User: A methionine wedged between two prolines marks a loop on this target, a cytochrome c-type biogenesis protein H Ig-like domain-containing protein from Halobacteriovoraceae.

The target sequence is: MNIIKLSILSVIMYAAFSVQAESLSGIVNIKGKVPKGTLYIFAKKFGSAMPMPLAVQRIESPKYPVKFMLDESKKMIPSIPFKGPFVIVARISPSGSAMDKTGVEVKTSKPISLGAKDIQLTLIGNQ

The starting minibinder, 88 residues long, is: MSLDELMREFVELMEEYGEEAFQAFKEFAAEFARERLGKGVAERVVKMIKRFNRDDLSNFLLDLKLKRPEVLEEILREFLEEFRRKHQ

Computed backbone of the complex, before any changes:
């Protein structure tokens, strides 16, 4: 038995079982006065006219800083692959409706790859 | 057809037909509202839908999925049937 071949296969199998490539995670924080309301965190496909986000996390009573993870359990359409590049959006909805844009919003400025950790988003109040 | 399958087909149709499908959906959704809602509520919903940009549409569909998935399913099923019939 060739020990080198077994070692290569073990590394490949170990890497293939990593779940970090299937999620996005980070923190939403605030600065200044922000309105109270539901926090929406979206993963949208970067540069796409797609009529829906790929994944959504909805938090009715956010306590900042908010840790988030967007993974397969948060997919809006389970049968569509959760693949980047992404824009990550955080929005406060005072009424709780996804349609309510009267609060505050922030987006990532550069495309985000699947598996990104420690994404930092700061909602800045209108004061 | 499941809501997941309807949503996937809708996404594919919107990507394939672009602006034509976007405008067709807004017109369909406005008429759907007129047929099923009381006159006053329908008028407000129709005015809102007519002013949607793509982000507004995305937020609207998300809100429906979260709160009234059965309505989203009905809208998408009927829209996809009508759009395909017109584009056979």
């Amino acid at each position: 038995m060739n020990i080198i071949k077994l070692s290569i296969l073990s590394v490949i199998m170990y890497a293939a079982f990593s779940v970090q490539a299937e999620s996005l995670s980070g923190i939403v924080n605030i600065k200044g006065k922000v309105p109270k309301g539901t926090l929406y965190i979206f993963a949208k496909k970067f540069g796409s006219a797609m009529p829906m986000p790929l994944a959504v996390q909805r938090i009715e009573s956010p306590k900042y800083p908010v840790k988030f993870m967007l993974d397969e359990s948060k997919k809006m359409i389970p049968s569509i692959p959760f693949k980047g590049p992404f824009v990550i959006v955080a929005r406060i909805s005072p009424s709780g409706s996804a349609m309510d844009k009267t609060g505050v919003e922030v987006k990532t400025s550069k495309p985000i790859s699947l598996g990104a950790k420690d994404i930092q988003l700061t909602l800045i109040g209108n004061q | 057809m499941s809501l997941d399958e309807l949503m996937r087909e809708f996404v594919e149709l919107m990507e394939e037909y672009g602006e034509e499908a976007f405008q067709a959906f807004k017109e369909f959704a406005a008429e759907f509202a007129r047929e099923r809602l009381g006159k006053g509520v329908a008028e407000r919903v129709v005015k809102m839908i007519k002013r949607f940009n793509r982000d507004d549409l995305s937020n609207f569909l998300l809100d429906l999925k979260l709160k009234r998935p059965e309505v989203l399913e009905e809208i998408l099923r009927e829209f996809l049937e009508e759009f395909r019939r017109k584009h056979q």

How do they meet?

Expert: Every structure and every effect on binding here is computed, not measured. That methionine is target M52. Binder helix 1 lies along its loop and the target's I77 to I80 loop. Helix 4 rests L62 against target Y40, F42, V56, M76 and A98, while its polar residues meet target K44, R91, S97 and K101. Each round mutates the incumbent, the best design so far, and is compared with it.

User: The first round makes the binder mutation N59W. What happens?

Expert: It is predicted to be harmful. Binder N59 hydrogen-bonds to target R91 and touches A98 and M99. Tryptophan keeps those neighbours and reaches F42, but the hydrogen bond goes, as does binder D55's salt bridge to target K101. A large ring probably suits this charged spot poorly.

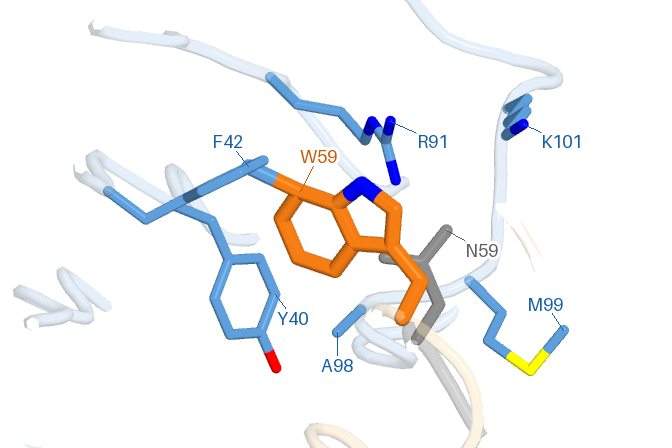
Binder N59W near target F42, R91, A98 and M99, with the old side chain gray, the new one orange and target residues blue. Only one of the repeated predictions is pictured each time, with dashes for its possible hydrogen bonds; the text follows the consensus of the predictions, so the two can differ.

User: What about V11Y, D55Q and F60L together?

Expert: The prediction is that they are harmful. Binder Y11 trades target P51 for L54 and I77, and L60 settles closer to target M99. Neutral Q55, however, gives up aspartate's salt bridges to target K44 and K101. The lost charge is a plausible cause, though the mutations cannot be separated.

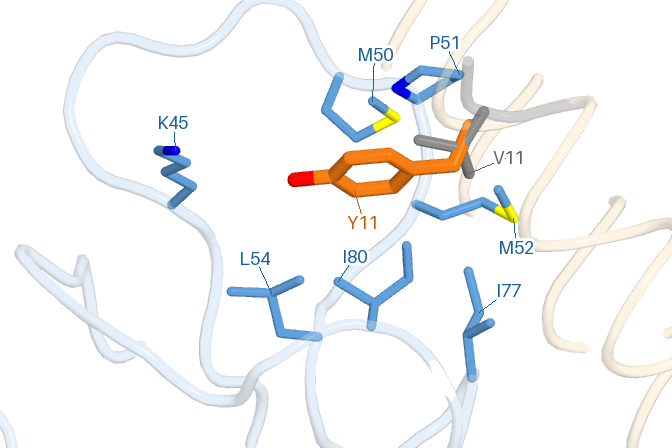
Binder V11Y with target M50, P51, L54, I77 and I80.

User: And F52N, D55L, S58G and N59P?

Expert: This set is also predicted to be harmful. Binder position 52 lets go of target M99, L55 forms no salt bridges, and P59 loses the hydrogen bond to target R91. G58 only grazes the target, as serine does. Glycine and proline both tend to destabilise helices, so helix 4 may suffer too.

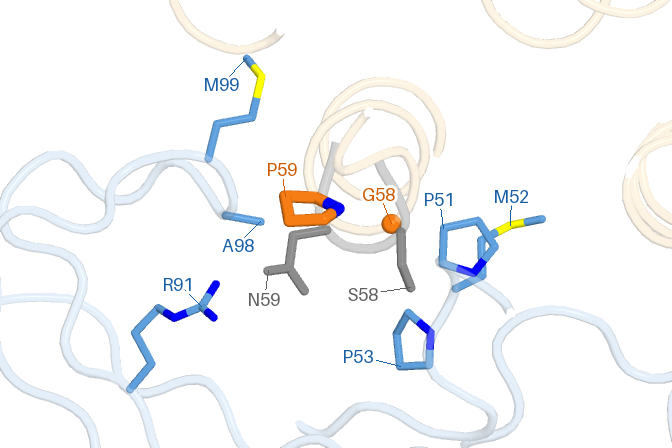
Binder N59P and S58G near target P51, M52, R91 and M99, with the old binder laid onto the new pose.

User: How do R54I, D56W and L61V fare?

Expert: Together they are predicted to be harmful. Binder I54 gains target M50, and V61 still reaches M52. But W56 merely brushes target K101, where aspartate makes a salt bridge, and helix 1 rearranges its contacts with the methionine loop. The new nonpolar contacts apparently do not cover the losses.

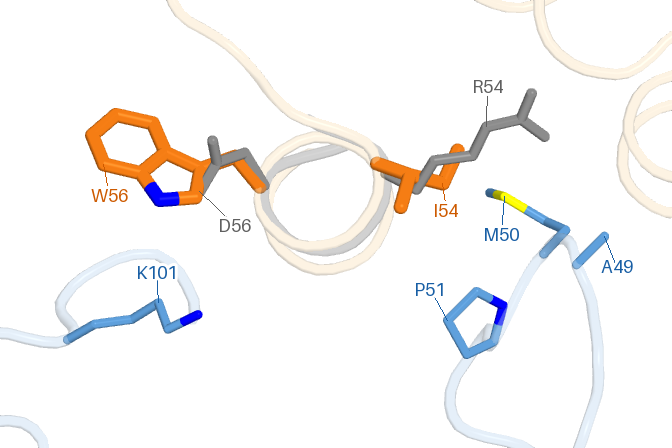
Binder R54I and D56W with target A49, M50, P51 and K101.

User: What does D63E do alone?

Expert: It is predicted to be helpful, and this design becomes the incumbent. Binder D63 hydrogen-bonds to target S97 and the backbone of A98. Glutamate drops the S97 bond but keeps the backbone one, and lies against S97 and M99. Its extra methylene seems to let it anchor to the loop while also covering the methionine.

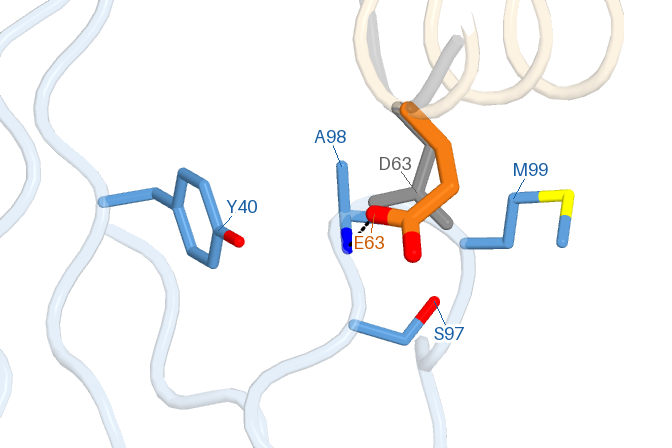
Binder D63E beside target S97, A98 and M99.

User: With E63 in place, what comes of M7E, M14H and N59D?

Expert: The trio is predicted to be helpful, and all three carry forward. Binder D59 turns the hydrogen bond with target R91 into a salt bridge and adds another to K101. Binder D55 gives up those two partners and gains target K107. E7 keeps target M52 and I77 but leaves M76, and H14 stays against target P51. An acid among basic residues is an attractive explanation, but D59 is not tested alone.

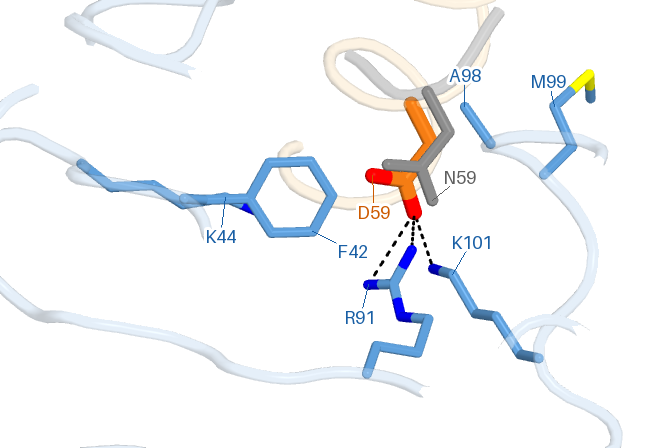
Binder N59D among target K44, R91, M99 and K101.

User: What is the effect of Q88A?

Expert: It is predicted to be harmless, with no real gain, so the incumbent stays. Neither side chain at the binder's last position makes a lasting contact with the target.

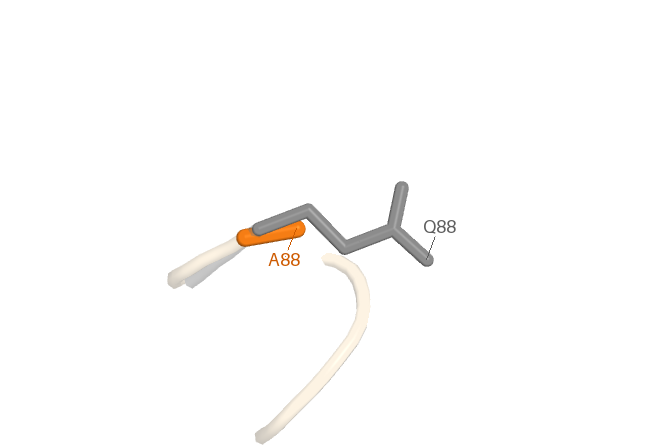
Binder Q88A, with no target residue close enough to draw.

User: How about F10K, D55N and L61V?

Expert: The predictions make this combination very harmful. Binder K10 loses phenylalanine's contact with target P51, and the shorter V61 falls away from target M52. N55 touches target P51 instead of pairing with K44 and K107. Weakening the nonpolar and charged contacts at once may explain the size of the drop.

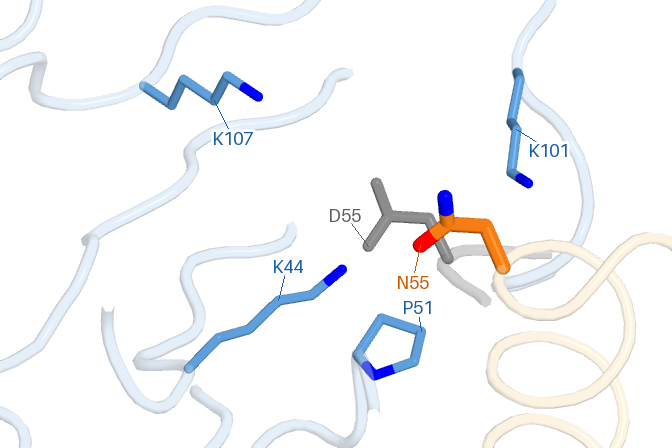
Binder D55N with target K44, P51, K101 and K107.

User: And L61N by itself?

Expert: On this incumbent it is predicted to be harmful. Like leucine, binder N61 touches target M52, and it adds a hydrogen bond to the backbone of P51. Elsewhere, binder D59 gains target K44, while D55 loses target K107 and L62 loses target Y40. The contacts give no clear reason for the net loss.

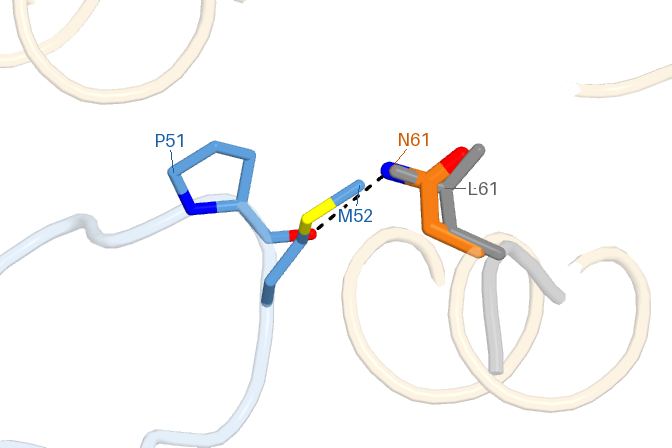
Binder L61N beside target P51 and M52.

User: Does E9G change anything?

Expert: Hardly: it is predicted to be harmless, and is not kept. Binder position 9 is in helix 1, but neither glutamate nor glycine there engages the target.

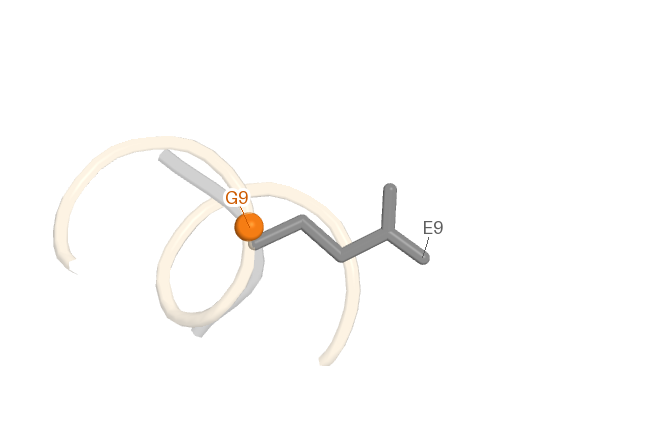
Binder E9G, with no target residue within drawing range.

User: What follows from F10W, S58W and E63L?

Expert: As a group they are predicted to be very harmful. Binder W58 spreads over target M50, M52, P53, M76 and I77, which serine at most brushes. Meanwhile W10 shifts from target P51 to M50, and other helix 1 contacts are lost. L63 keeps target M99 but cannot hydrogen-bond to the A98 backbone. The bulky rings may be displacing a better fit.

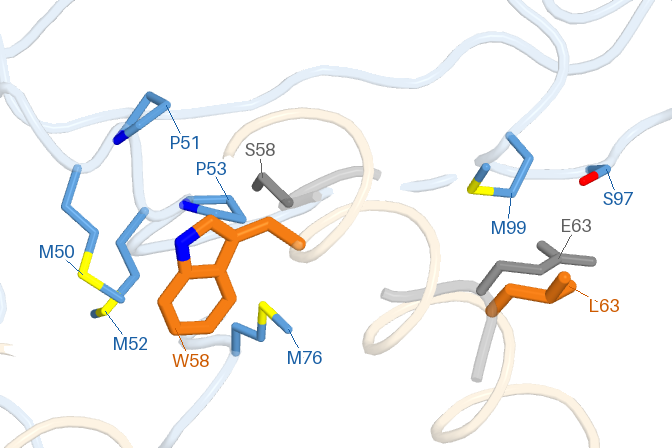
Binder S58W and E63L with target M50, M52, P53, M76, S97 and M99.

User: How does the single mutation E7N turn out?

Expert: It is predicted to be harmful. Binder N7 touches target M52 and I77 just as glutamate does, and the only loss is some contact between binder D4 and target S79. Glutamate's charge or its greater liking for helices could matter, but the contacts do not settle it.

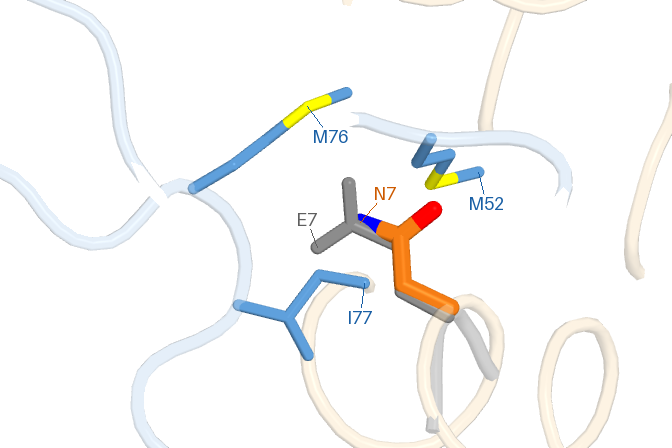
Binder E7N near target M52, M76 and I77.

User: What about E7L with E15Q and F60R?

Expert: A very harmful effect is predicted. Binder L7 keeps target M52 and I77, Q15 remains marginal, and R60 still meets target M99, although binder M48 no longer does. These small contact changes explain little. Removing two acids and adding an arginine makes the binder more positive, which plausibly clashes with this lysine-rich site.

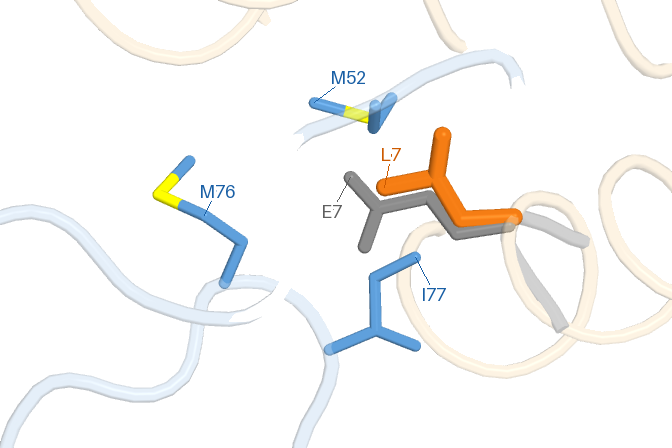
Binder E7L near target M52, M76 and I77.

User: And H14Y, M48I and E63Y?

Expert: These are predicted to be harmful. Binder Y14 extends from target P51 to A49 and M50, but I48 loses target M99. Y63 holds only M99, without glutamate's S97 contact or its bond to the A98 backbone. The looser hold on that loop probably outweighs the gain.

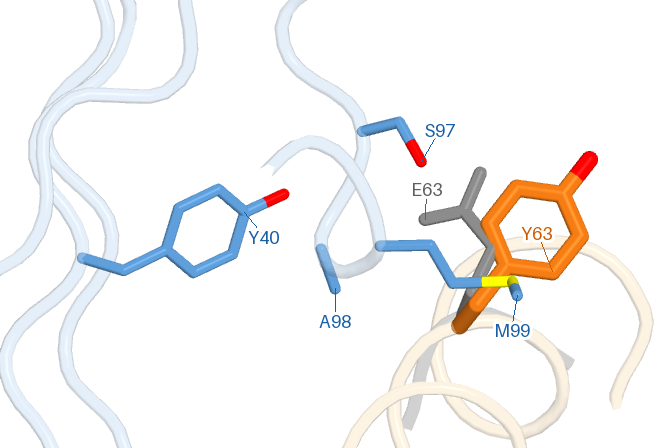
Binder E63Y with target Y40, S97, A98 and M99.

User: What do D4I, E7I, L61Y and E63Y do together?

Expert: They are predicted to be very harmful. Binder I4 cannot make aspartate's hydrogen bonds to the side chain and backbone of target S79, and Y63 again lacks the bond to target A98. I7 and Y61 keep the old partners. Losing polar anchors on both helices, along with three negative charges, is a likely cause.

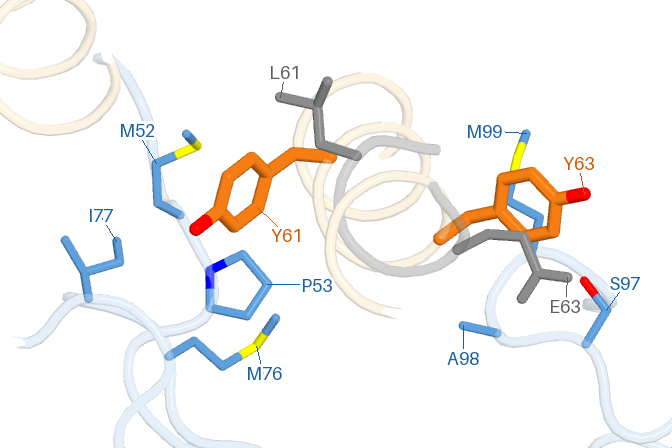
Binder E63Y and L61Y with target M52, M76, S97, A98 and M99.

User: How do F10N, A30I, L61N and L72Y fare?

Expert: This set is predicted to be helpful and becomes the incumbent. Binder N61 exchanges contact with target M52 for a hydrogen bond to the P51 backbone. Y72, on helix 5, reaches target M52 where leucine does not, and binder L62 joins it. N10 only skims target P51, which binder L57 now contacts, and I30 stays off the interface. Since L61N alone is predicted to be harmful, its value may depend on other residues covering M52, though no mutation can take the credit.

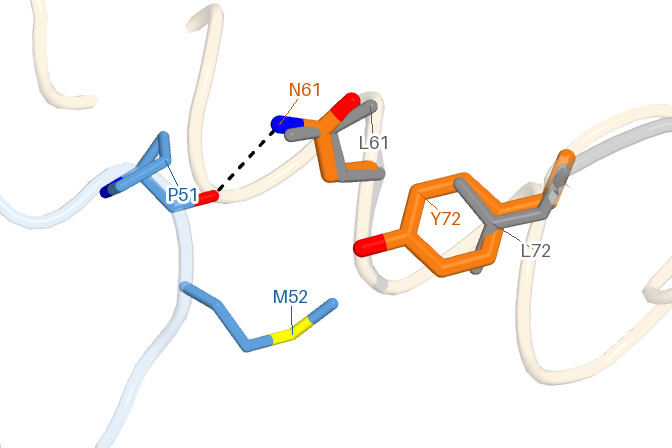
Binder L61N and L72Y beside target P51 and M52.

User: Which design is best overall?

Expert: The latest incumbent, which carries M7E, F10N, M14H, A30I, N59D, L61N, D63E and L72Y. Its predicted binding is far better than the start's, and its modelled interface is confident.

Its sequence is: MSLDELERENVELHEEYGEEAFQAFKEFAIEFARERLGKGVAERVVKMIKRFNRDDLSDFNLELKLKRPEVYEEILREFLEEFRRKHQ

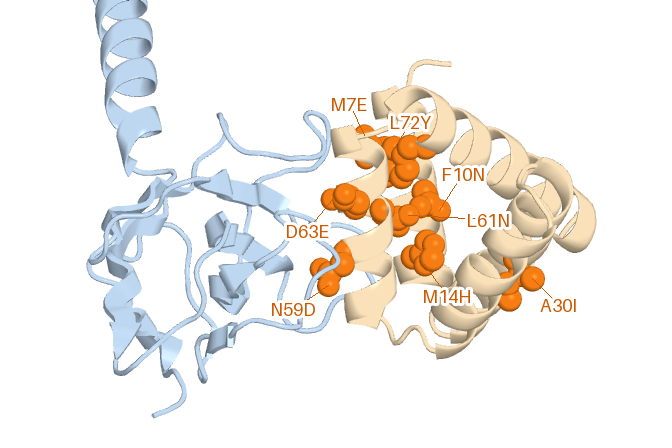
The final complex, with the target pale blue, the binder pale orange and side chains that differ from the start as orange spheres.

User: So what does this target want from a binder?

Expert: The predictions favor acids facing its basic patch: binder D55 at target K44, D56 at K101, and D59 at R91 and K101. They also favor hydrogen bonds to its loops, from binder D4 to target S79, E63 to the A98 backbone and K65 to the M76 backbone. The preferences for glutamate over aspartate at 63 and over asparagine at 7 each rest on a single mutation.

Nonpolar contact complements these anchors. Binder L62, never varied, sits against target F42, M52, V56, M76 and A98. Binder M48, F52 and F60 gather around target M99, V11 meets target M50 and I80, and Y72 covers target M52. Asparagine at binder 61 is favored only with its accompanying mutations, while positions 9 and 88 appear tolerant.

The predictions argue against removing interface acids, putting tryptophan or proline at binder 59, and trading polar anchors for bulky hydrophobic side chains, even when those touch more of the target. Much of that evidence comes from combined mutations, so the pattern is firmer than the verdict on any one residue.